A nanobody against an immunoglobulin C1-set domain

The target is an immunoglobulin C1-set domain-containing protein from a placental mammal (Boreoeutheria), and the sequence used may be just one domain of it. The site is a largely hydrophobic face of beta strands, bordered by loops and a helix that supply polar groups.

Target sequence: DKNLDADVSPKPTIFLPSIAETKLQKAGTYLCLLEKFFPDIIKIHWQEKKSNTILRSQEGNTMKTNDTYMKFSWLMVPEKSLDKEHRCIVRHENHKNGVDQEIIFPPIKTGMCLRISSVRTLL

The binder is a nanobody of 113 residues, with the starting sequence: QVQLVESGGGLVQPGRSLRLSCAASGYISYYPYMAWYRQAPGKQRELVASIFLDILKLYADSVKGRFTISRDNGKNTVYLQMNSLKPEDTAVYYCNVNNSGYWGQGTQVTVSS

Co-folded model of the target and the binder:
Amino acid sequence: DKNLDADVSPKPTIFLPSIAETKLQKAGTYLCLLEKFFPDIIKIHWQEKKSNTILRSQEGNTMKTNDTYMKFSWLMVPEKSLDKEHRCIVRHENHKNGVDQEIIFPPIKTGMCLRISSVRTLL
Amino acid sequence: QVQLVESGGGLVQPGRSLRLSCAASGYISYYPYMAWYRQAPGKQRELVASIFLDILKLYADSVKGRFTISRDNGKNTVYLQMNSLKPEDTAVYYCNVNNSGYWGQGTQVTVSS
Repeated sequence: DKNLDADVSPKPTIFLPSIAETKLQKAGTYLCLLEKFFPDIIKIHWQEKKSNTILRSQEGNTMKTNDTYMKFSWLMVPEKSLDKEHRCIVRHENHKNGVDQEIIFPPIKTGMCLRISSVRTLL
Repeated sequence: QVQLVESGGGLVQPGRSLRLSCAASGYISYYPYMAWYRQAPGKQRELVASIFLDILKLYADSVKGRFTISRDNGKNTVYLQMNSLKPEDTAVYYCNVNNSGYWGQGTQVTVSS
């Protein structure tokens, strides 16, 4: 067991679609990055607001970083779906009482998409 | 339905550098996620570095500070700059897009005296 004083539940960072992507690809990609969790078993899925349907998404492999783990998942949606709320739902044993963490990705209004062109390596 | 062509490998002495390139092609495609893997003889293929669009670069611990992943804007080409090469970096290097099941022939990197 790792340090019991440290919070080893997944730490989320969200990335919203850029204007450049939405114009060029007629689609937007949401990225959900989970960091500094232990142990390495984690489940990530995506849903649209008020839907129990699991959306088809992709994910990277879980990577060990120092004494913890990281993983990310991305969801590509058509441009017409960008005005809807999406959620990255994370299951990990160190979330309290087995409650899944829901990470909210706000709707992106046409022509008012937020830039996420920040070049931060990690947040 | 993705063709991946890796290049830039070779035989080099320890401490030297190599730059790998990979071109991805196929029926009109978009690859937000691009990655480099390597496979040494008798070992499983392992992730070395990945890049998501132009915003997230990730590295295996064994290569941090020595390798740099990059991509060409608007093109489906990913690069791996490998500095301070060690004998342990000897492997066939493969690129991958969108964490797919498609692989190319790879490019051999050999680090030896």

Residues are numbered sequentially along each chain, without an antibody numbering scheme. All complexes are computed models, and the binding outcomes are predictions drawn from them rather than measurements.

At the start, binder Tyr33 in CDR1 rests on target Phe72 and Trp74, while binder Tyr30 hydrogen-bonds to target Glu21. CDR2 lays hydrophobic side chains across the strands, and CDR3 meets the target loop at Gln58 and Glu59. Each variant is made from the running best and compared with it.

The first variant combines Y31F in CDR1 with F52L and L58I in CDR2, and together they are predicted to favor binding. The pose shifts. Binder residue 52 trades target Thr29 for Phe72, and binder residue 58 trades target Met70 for Leu122. The binder's position 31 has no lasting contact before or after. Binder Ile55 gains a backbone hydrogen bond with Arg120 in the target's C-terminal tail, while framework contacts with target Asn61 and Met63 disappear. Reaching the tail may be the advantage, though no single mutation can be credited. This variant becomes the running best.

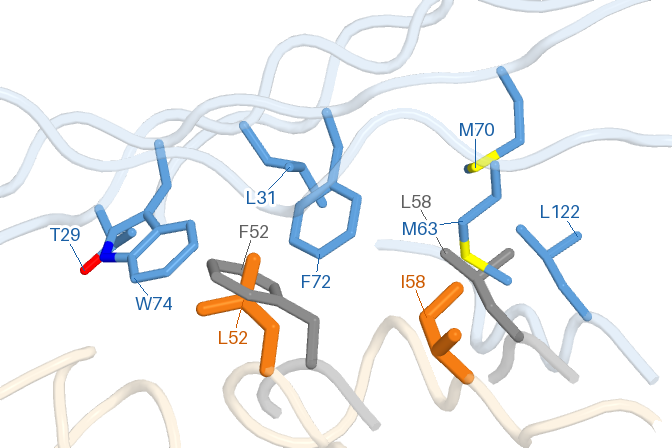
F52L and L58I are shown with old side chains in gray, new ones in orange, and target residues, including Leu31, Phe72 and Leu122, in blue. Dashes in these pictures mark polar contacts in a single prediction; the text goes by what most predictions agree on, which may be fewer bonds.

For predicted binding, the combination of Y33F, L56M and Y59Q is detrimental. Binder Phe33 keeps the tyrosine's aromatic partners. In CDR2, Met56 exchanges target Leu122 for Leu31 and Leu33, and Gln59 only grazes target Met63, where tyrosine lay against target Thr121. Binder Lys64 also loses a hydrogen bond to the backbone of target Leu123. A looser hold on the tail may be the cost, and the mutations are dropped.

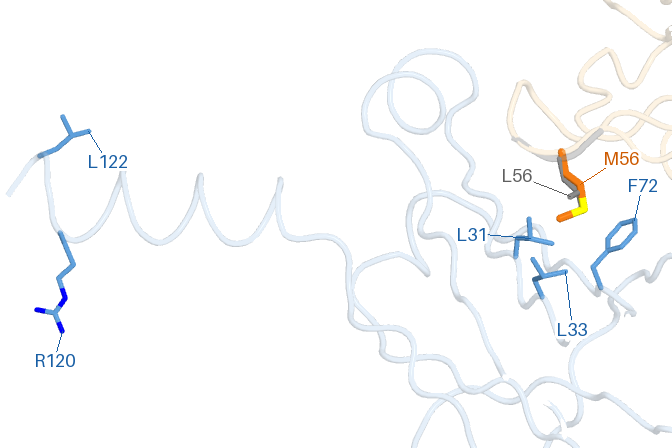
L56M is shown among target Leu31, Leu33, Phe72, Arg120 and Leu122.

The reversion I58L weakens modeled binding. Leucine still touches target Met63 and Leu122 but leaves Phe72. New contacts form elsewhere, yet binder Tyr30 and Lys64 lose their hydrogen bonds to target Glu21 and Leu123. Since leucine and isoleucine are isomers, the difference probably lies in shape, with isoleucine fitting better against the target's ring. Binder Ile58 stays.

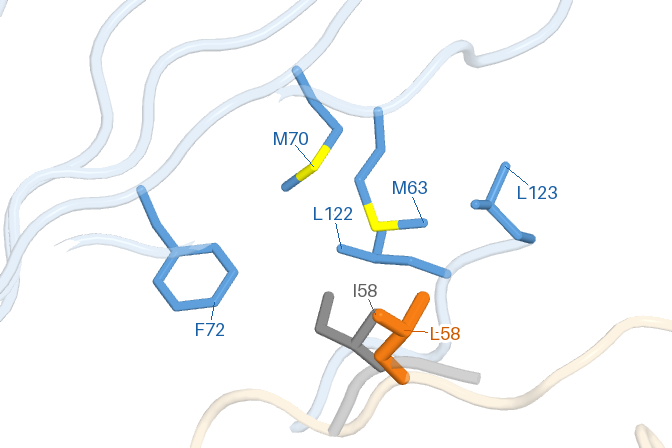
I58L is shown beside target Met63, Phe72 and Leu122.

The binder is next changed by N98H in CDR3, and what follows in the prediction is severe impairment. A backbone hydrogen bond to target Gln58 gives way to simple packing, the pose moves, and binder Tyr30 loses its bond to target Glu21 and its contact with target Met76. The bulkier ring may displace the binder enough to disturb another loop. Asparagine is retained.

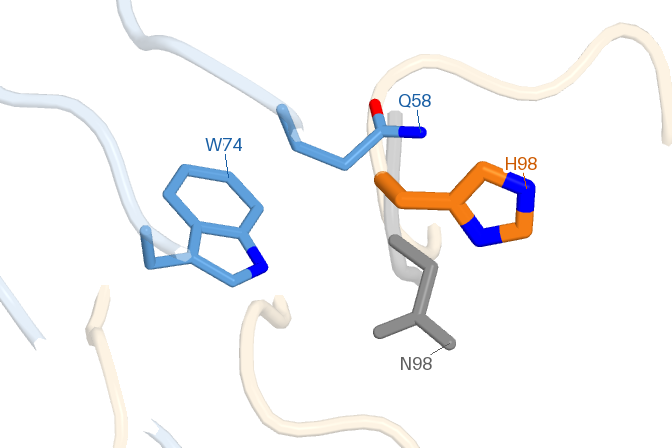
N98H is shown with target Gln58 and Trp74.

Taken together, L52T and I58M appear strongly to disfavor binding in the model. The smaller, more polar binder Thr52 no longer reaches target Trp74, and binder Met58 contacts target Met70 in place of Leu122. The binder shifts, and its residues 55 and 57 lose their backbone bonds with target Arg120. Both sheet packing and tail pairing seem to suffer, and neither mutation is kept.

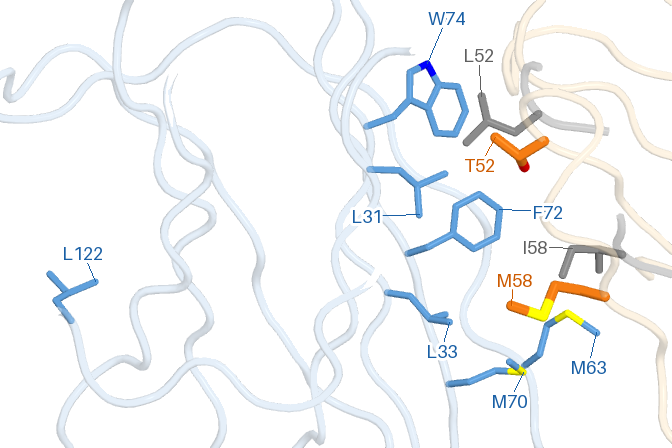
L52T and I58M are shown against target Met63, Met70, Phe72, Trp74 and Leu122.

For binding to the target, P32L with N98D is predicted to be highly detrimental. In the running best, binder Pro32 in CDR1 touches target Met76, and binder Asn98 bonds to target Gln58. The variant cannot be placed reliably, so its contacts are unknown. Losing proline's rigidity or adding a charge could each be responsible, and the pair is discarded.

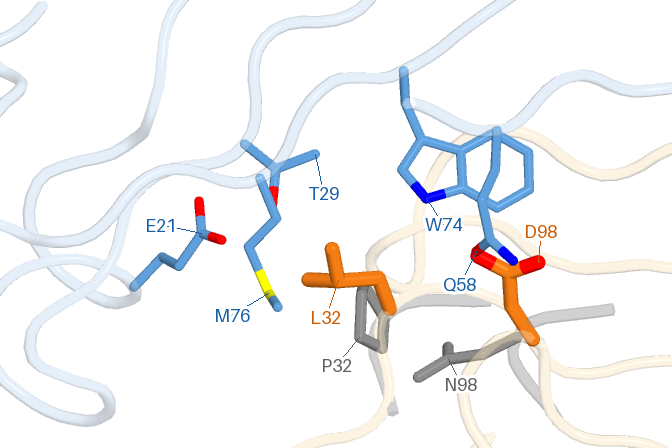
P32L and N98D are laid onto the earlier pose, near target Gln58, Trp74 and Met76.

Y33M with K57I greatly weakens predicted binding, and no dependable pose emerges. The mutations remove the binder ring that covered target Phe72 and Trp74 and alter a CDR2 residue whose backbone paired with target Arg120 and Leu122. Flexible methionine may be a poor substitute for a flat ring, but the two effects cannot be separated. The running best stands.

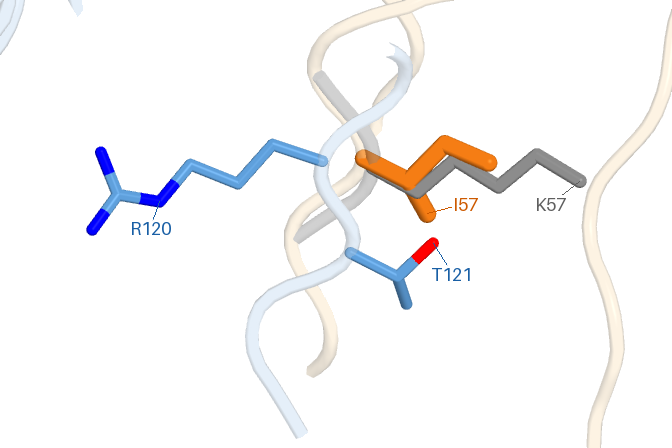
K57I is superimposed on the earlier pose, beside target Arg120 and Thr121.

Another variant carries Y30K, Y33T and N99S, and the computed result is a large impairment. Binder Tyr30 had contacted target Glu21, Gln25 and Met76, and binder Tyr33 the aromatic pair, whereas binder Asn99 only brushed the surface. The new pose is uncertain, but the loss of both rings is a plausible cause, even though lysine could in principle pair with the glutamate. None is carried forward.

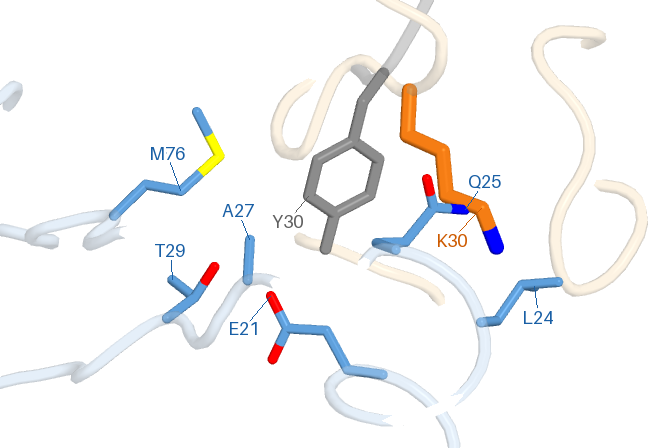
Y30K is laid onto the earlier pose, near target Glu21, Gln25 and Met76.

Taken on its own, I55M in CDR2 is predicted to favor binding. Methionine keeps isoleucine's contacts with target Phe15 and Leu31 and adds Thr29, while giving up target Ser117 and the backbone bond with Arg120. Nearby, binder Leu56 gains target Leu31, and binder Leu52 leaves target Phe72. The longer, unbranched chain may settle more easily onto this part of the sheet. Met55 joins the running best.

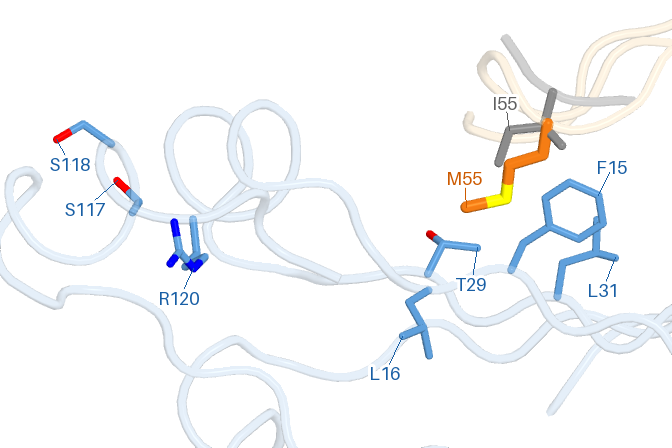
I55M is shown among target Phe15, Thr29, Leu31, Ser117 and Arg120.

For modeled binding, P32L alone is highly detrimental. Binder Pro32 now only skims target Thr29, Trp74 and Met76, yet replacing it leaves no credible pose. Proline probably matters by shaping CDR1 between its two contacting tyrosines, or leucine may be too large for the space. Proline remains.

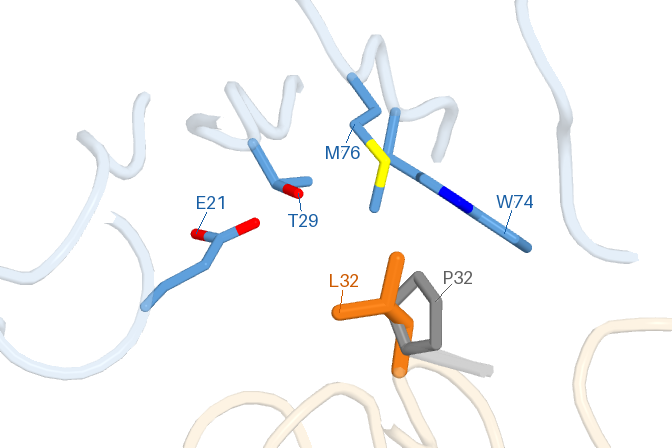
P32L is shown near target Thr29, Trp74 and Met76.

Y33F, M55L and N99Y together sharply weaken expected binding. Binder Phe33 still lies on target Phe72 and Trp74, but binder Leu55 holds only target Phe15, losing Thr29 and Leu31. In CDR3, Tyr99 forfeits the asparagine's hydrogen bond to the backbone of target Glu59 and finds no stable partner. Either loss could contribute, as could the missing hydroxyl at binder position 33, and the set is dropped.

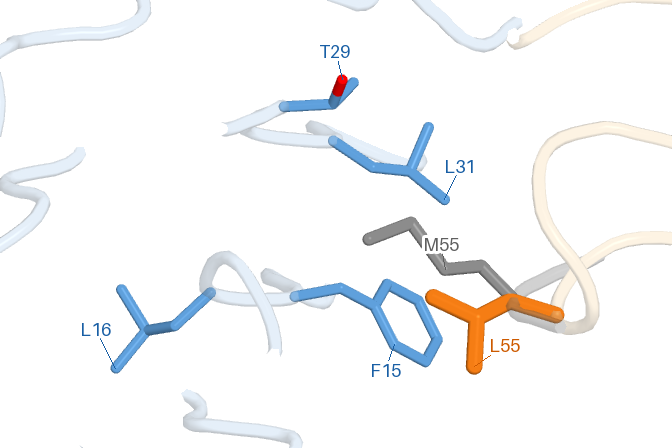
M55L is shown with target Phe15, Leu16, Thr29 and Leu31.

When the binder is changed by Y33F, L56M and N98T, a large predicted impairment follows. The original residues packed against target Leu31, Phe72 and Trp74 and bonded to target Gln58, but the variant has no trustworthy pose for comparison. Y33F recurs in unfavorable combinations, though always with other mutations that could be to blame. The running best is unchanged.

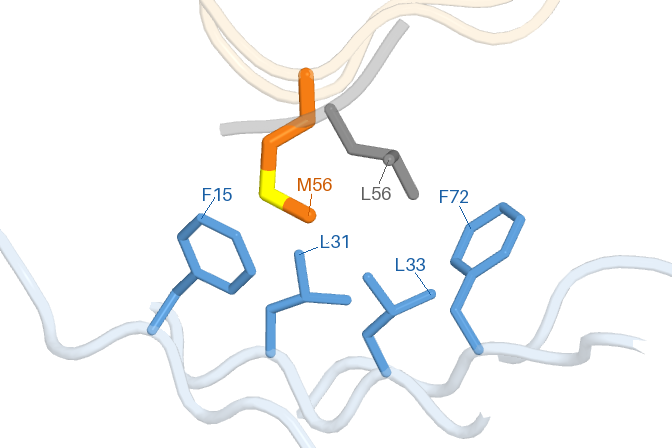
L56M is placed on the earlier pose, among target Phe15, Leu31, Leu33 and Phe72.

As a pair, Y30L and I58T appear strongly to disfavor computed binding, and the binder's placement is unresolved. Leucine cannot supply the tyrosine's hydrogen bond to target Glu21, and threonine puts a hydroxyl where isoleucine met the nonpolar target Met63 and Phe72. Either mismatch might explain the result, and both mutations are set aside.

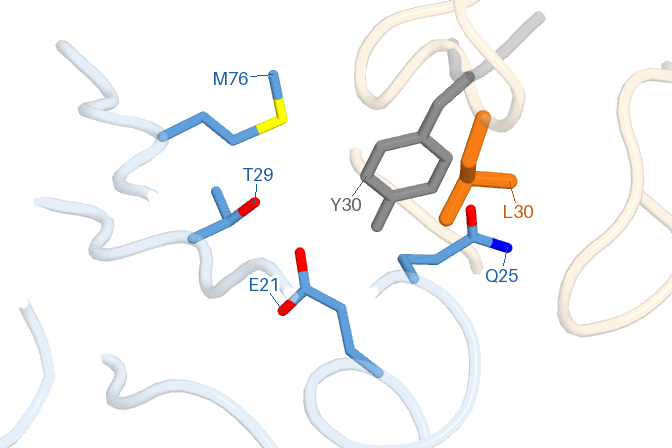
Y30L is superimposed on the earlier pose, beside target Glu21, Gln25 and Met76.

For binding to the target, L56I with I58A is expected to be very detrimental. The original binder side chains both lay against target Phe72, with target Leu31 and Met63 alongside. No reliable complex results, but shortening one chain and moving the branch of the other plausibly spoils this hydrophobic fit. Binder Leu56 and Ile58 are retained.

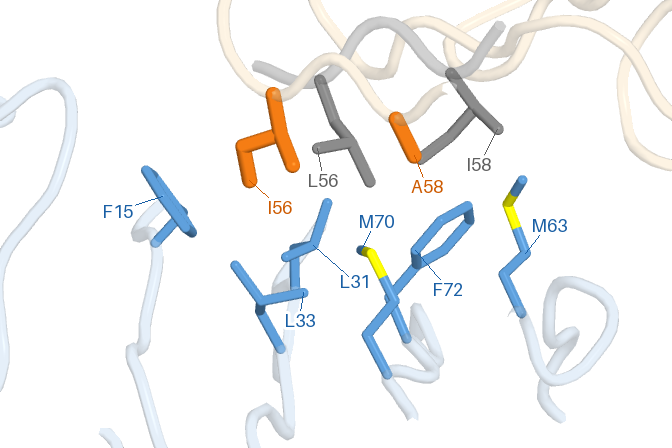
L56I and I58A are shown against target Leu31, Met63 and Phe72.

Y33R with N98G greatly weakens modeled binding, leaving no settled pose. Arginine brings a charge to the position that faced target Phe72 and Trp74, and glycine may loosen the CDR3 backbone that bonded to target Gln58. These explanations are inferred from the old contacts alone, and neither mutation is adopted.

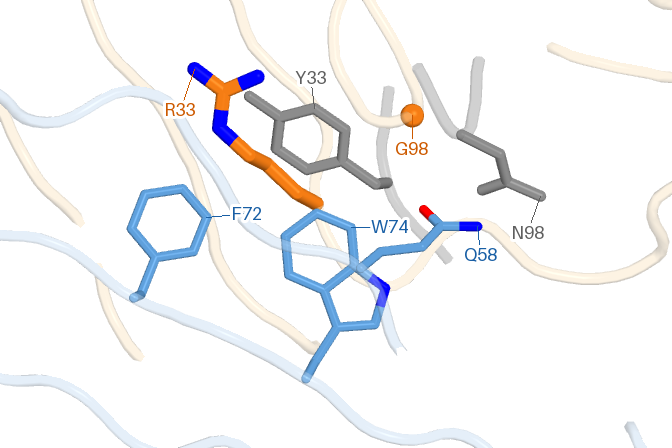
Y33R and N98G are shown with target Gln58, Phe72 and Trp74.

The binder then receives L53H, I58V and N98D, and the predicted consequence is severe impairment. In CDR2, His53 hydrogen-bonds to target Glu21 and Thr29, where leucine simply rested on the threonine, but binder Tyr30 loses target Glu21 and Met76. Binder Val58 exchanges target Met63 for Met70, and binder Asp98 scarcely reaches target Gln58. Histidine may compete with the tyrosine for the glutamate, so that new bonds come at the expense of an existing one. The variant is discarded.

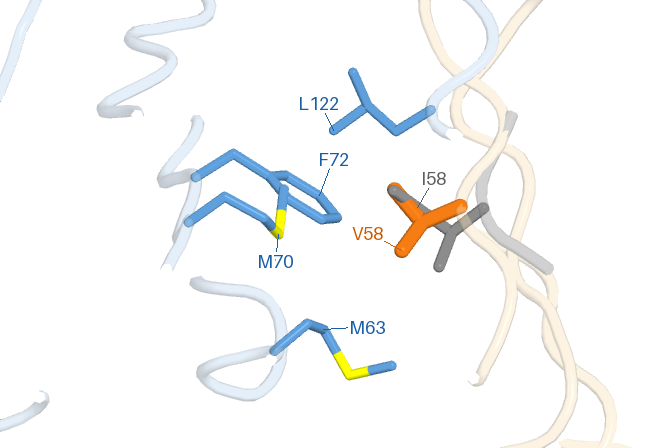
I58V is shown among target Met63, Met70, Phe72 and Leu122.

Taken on its own, L52I is predicted to disfavor binding strongly. Isoleucine keeps target Leu31 and Trp74 and adds Phe72, while binder Leu56 and Ile58 gain target Leu33 and Met70, respectively. The contacts do not explain the result. Branching next to the backbone, a feature shared with the earlier threonine, may strain CDR2 here. Leucine stays in the running best.

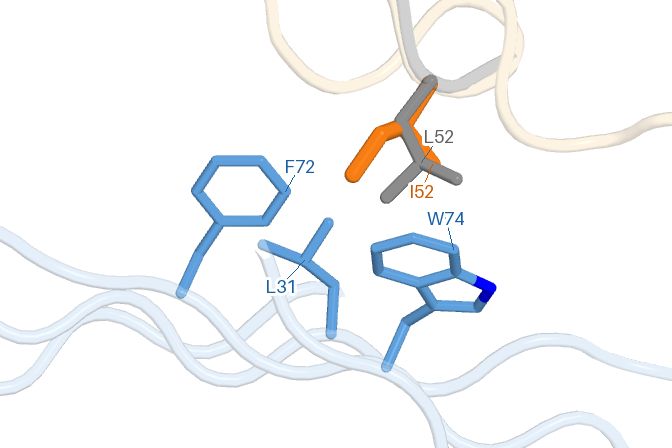
L52I is shown beside target Leu31, Phe72 and Trp74.

For computed binding, L52Y is highly detrimental. Leucine sat against target Leu31 and Trp74, whereas the tyrosine variant cannot be positioned with confidence. Its hydroxyl may lack room or a hydrogen-bonding partner in this mostly nonpolar patch. The mutation is not kept.

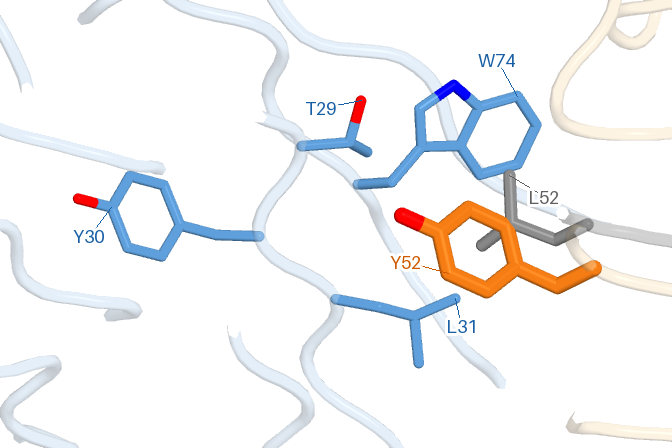
L52Y is shown near target Thr29, Leu31 and Trp74.

L52F with Y59R strengthens predicted binding. The restored binder Phe52 adds target Thr29 to Leu31 and Trp74. Binder Arg59 pairs backbone to backbone with target Leu122, where tyrosine had only grazed target Met63. Binder Leu47, Lys57 and Asn98 gain contacts with target Met63, Thr121 and Trp74, respectively, although binder Met55 leaves target Thr29. The credit cannot be divided, but the acceptance of phenylalanine suggests that tyrosine's difficulty at position 52 lies in its hydroxyl. Both mutations are kept.

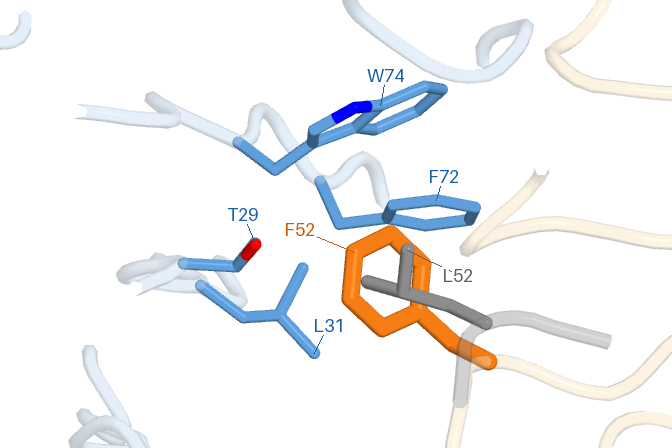
L52F is shown with target Thr29, Leu31, Phe72 and Trp74.

This variant is the best overall. It differs from the start by Y31F, I55M, L58I and Y59R, has a confidently modeled interface, and is predicted to bind far better than the starting design.

Final sequence: QVQLVESGGGLVQPGRSLRLSCAASGYISYFPYMAWYRQAPGKQRELVASIFLDMLKIRADSVKGRFTISRDNGKNTVYLQMNSLKPEDTAVYYCNVNNSGYWGQGTQVTVSS

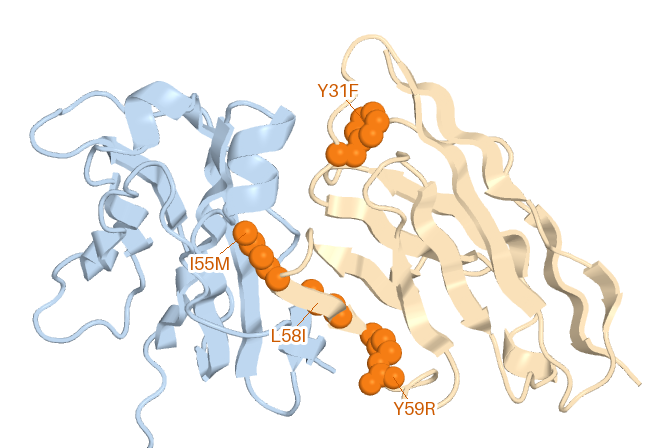
The whole final complex is shown with the target in pale blue, the binder in pale orange, and side chains that differ from the start as orange spheres.

Against this target, the predictions favor a hydrophobic CDR2 closely shaped to the sheet. In the binder, Phe52 covers target Thr29, Leu31 and Trp74, flexible Met55 reaches target Phe15 and Leu31, and Leu56 and Ile58 share target Phe72 and Leu122. Single mutations support methionine over isoleucine at 55 and isoleucine over leucine at 58. In the final model, the backbone of binder residues 55, 57 and 59 also pairs with the target's tail at Arg120 and Leu122.

Around this core, the favored designs keep binder Tyr30 for target Glu21, binder Tyr33 for target Phe72 and Trp74, and Pro32 between them, with the small polar Asn98 and Asn99 of CDR3 beside the target loop. The predictions argue directly against leucine at binder position 32, isoleucine or tyrosine at 52, and histidine at 98. Less directly, because the mutations come in groups, they discourage replacing the tyrosines at 30 and 33, shrinking residue 58, or adding polar groups to the hydrophobic face of CDR2.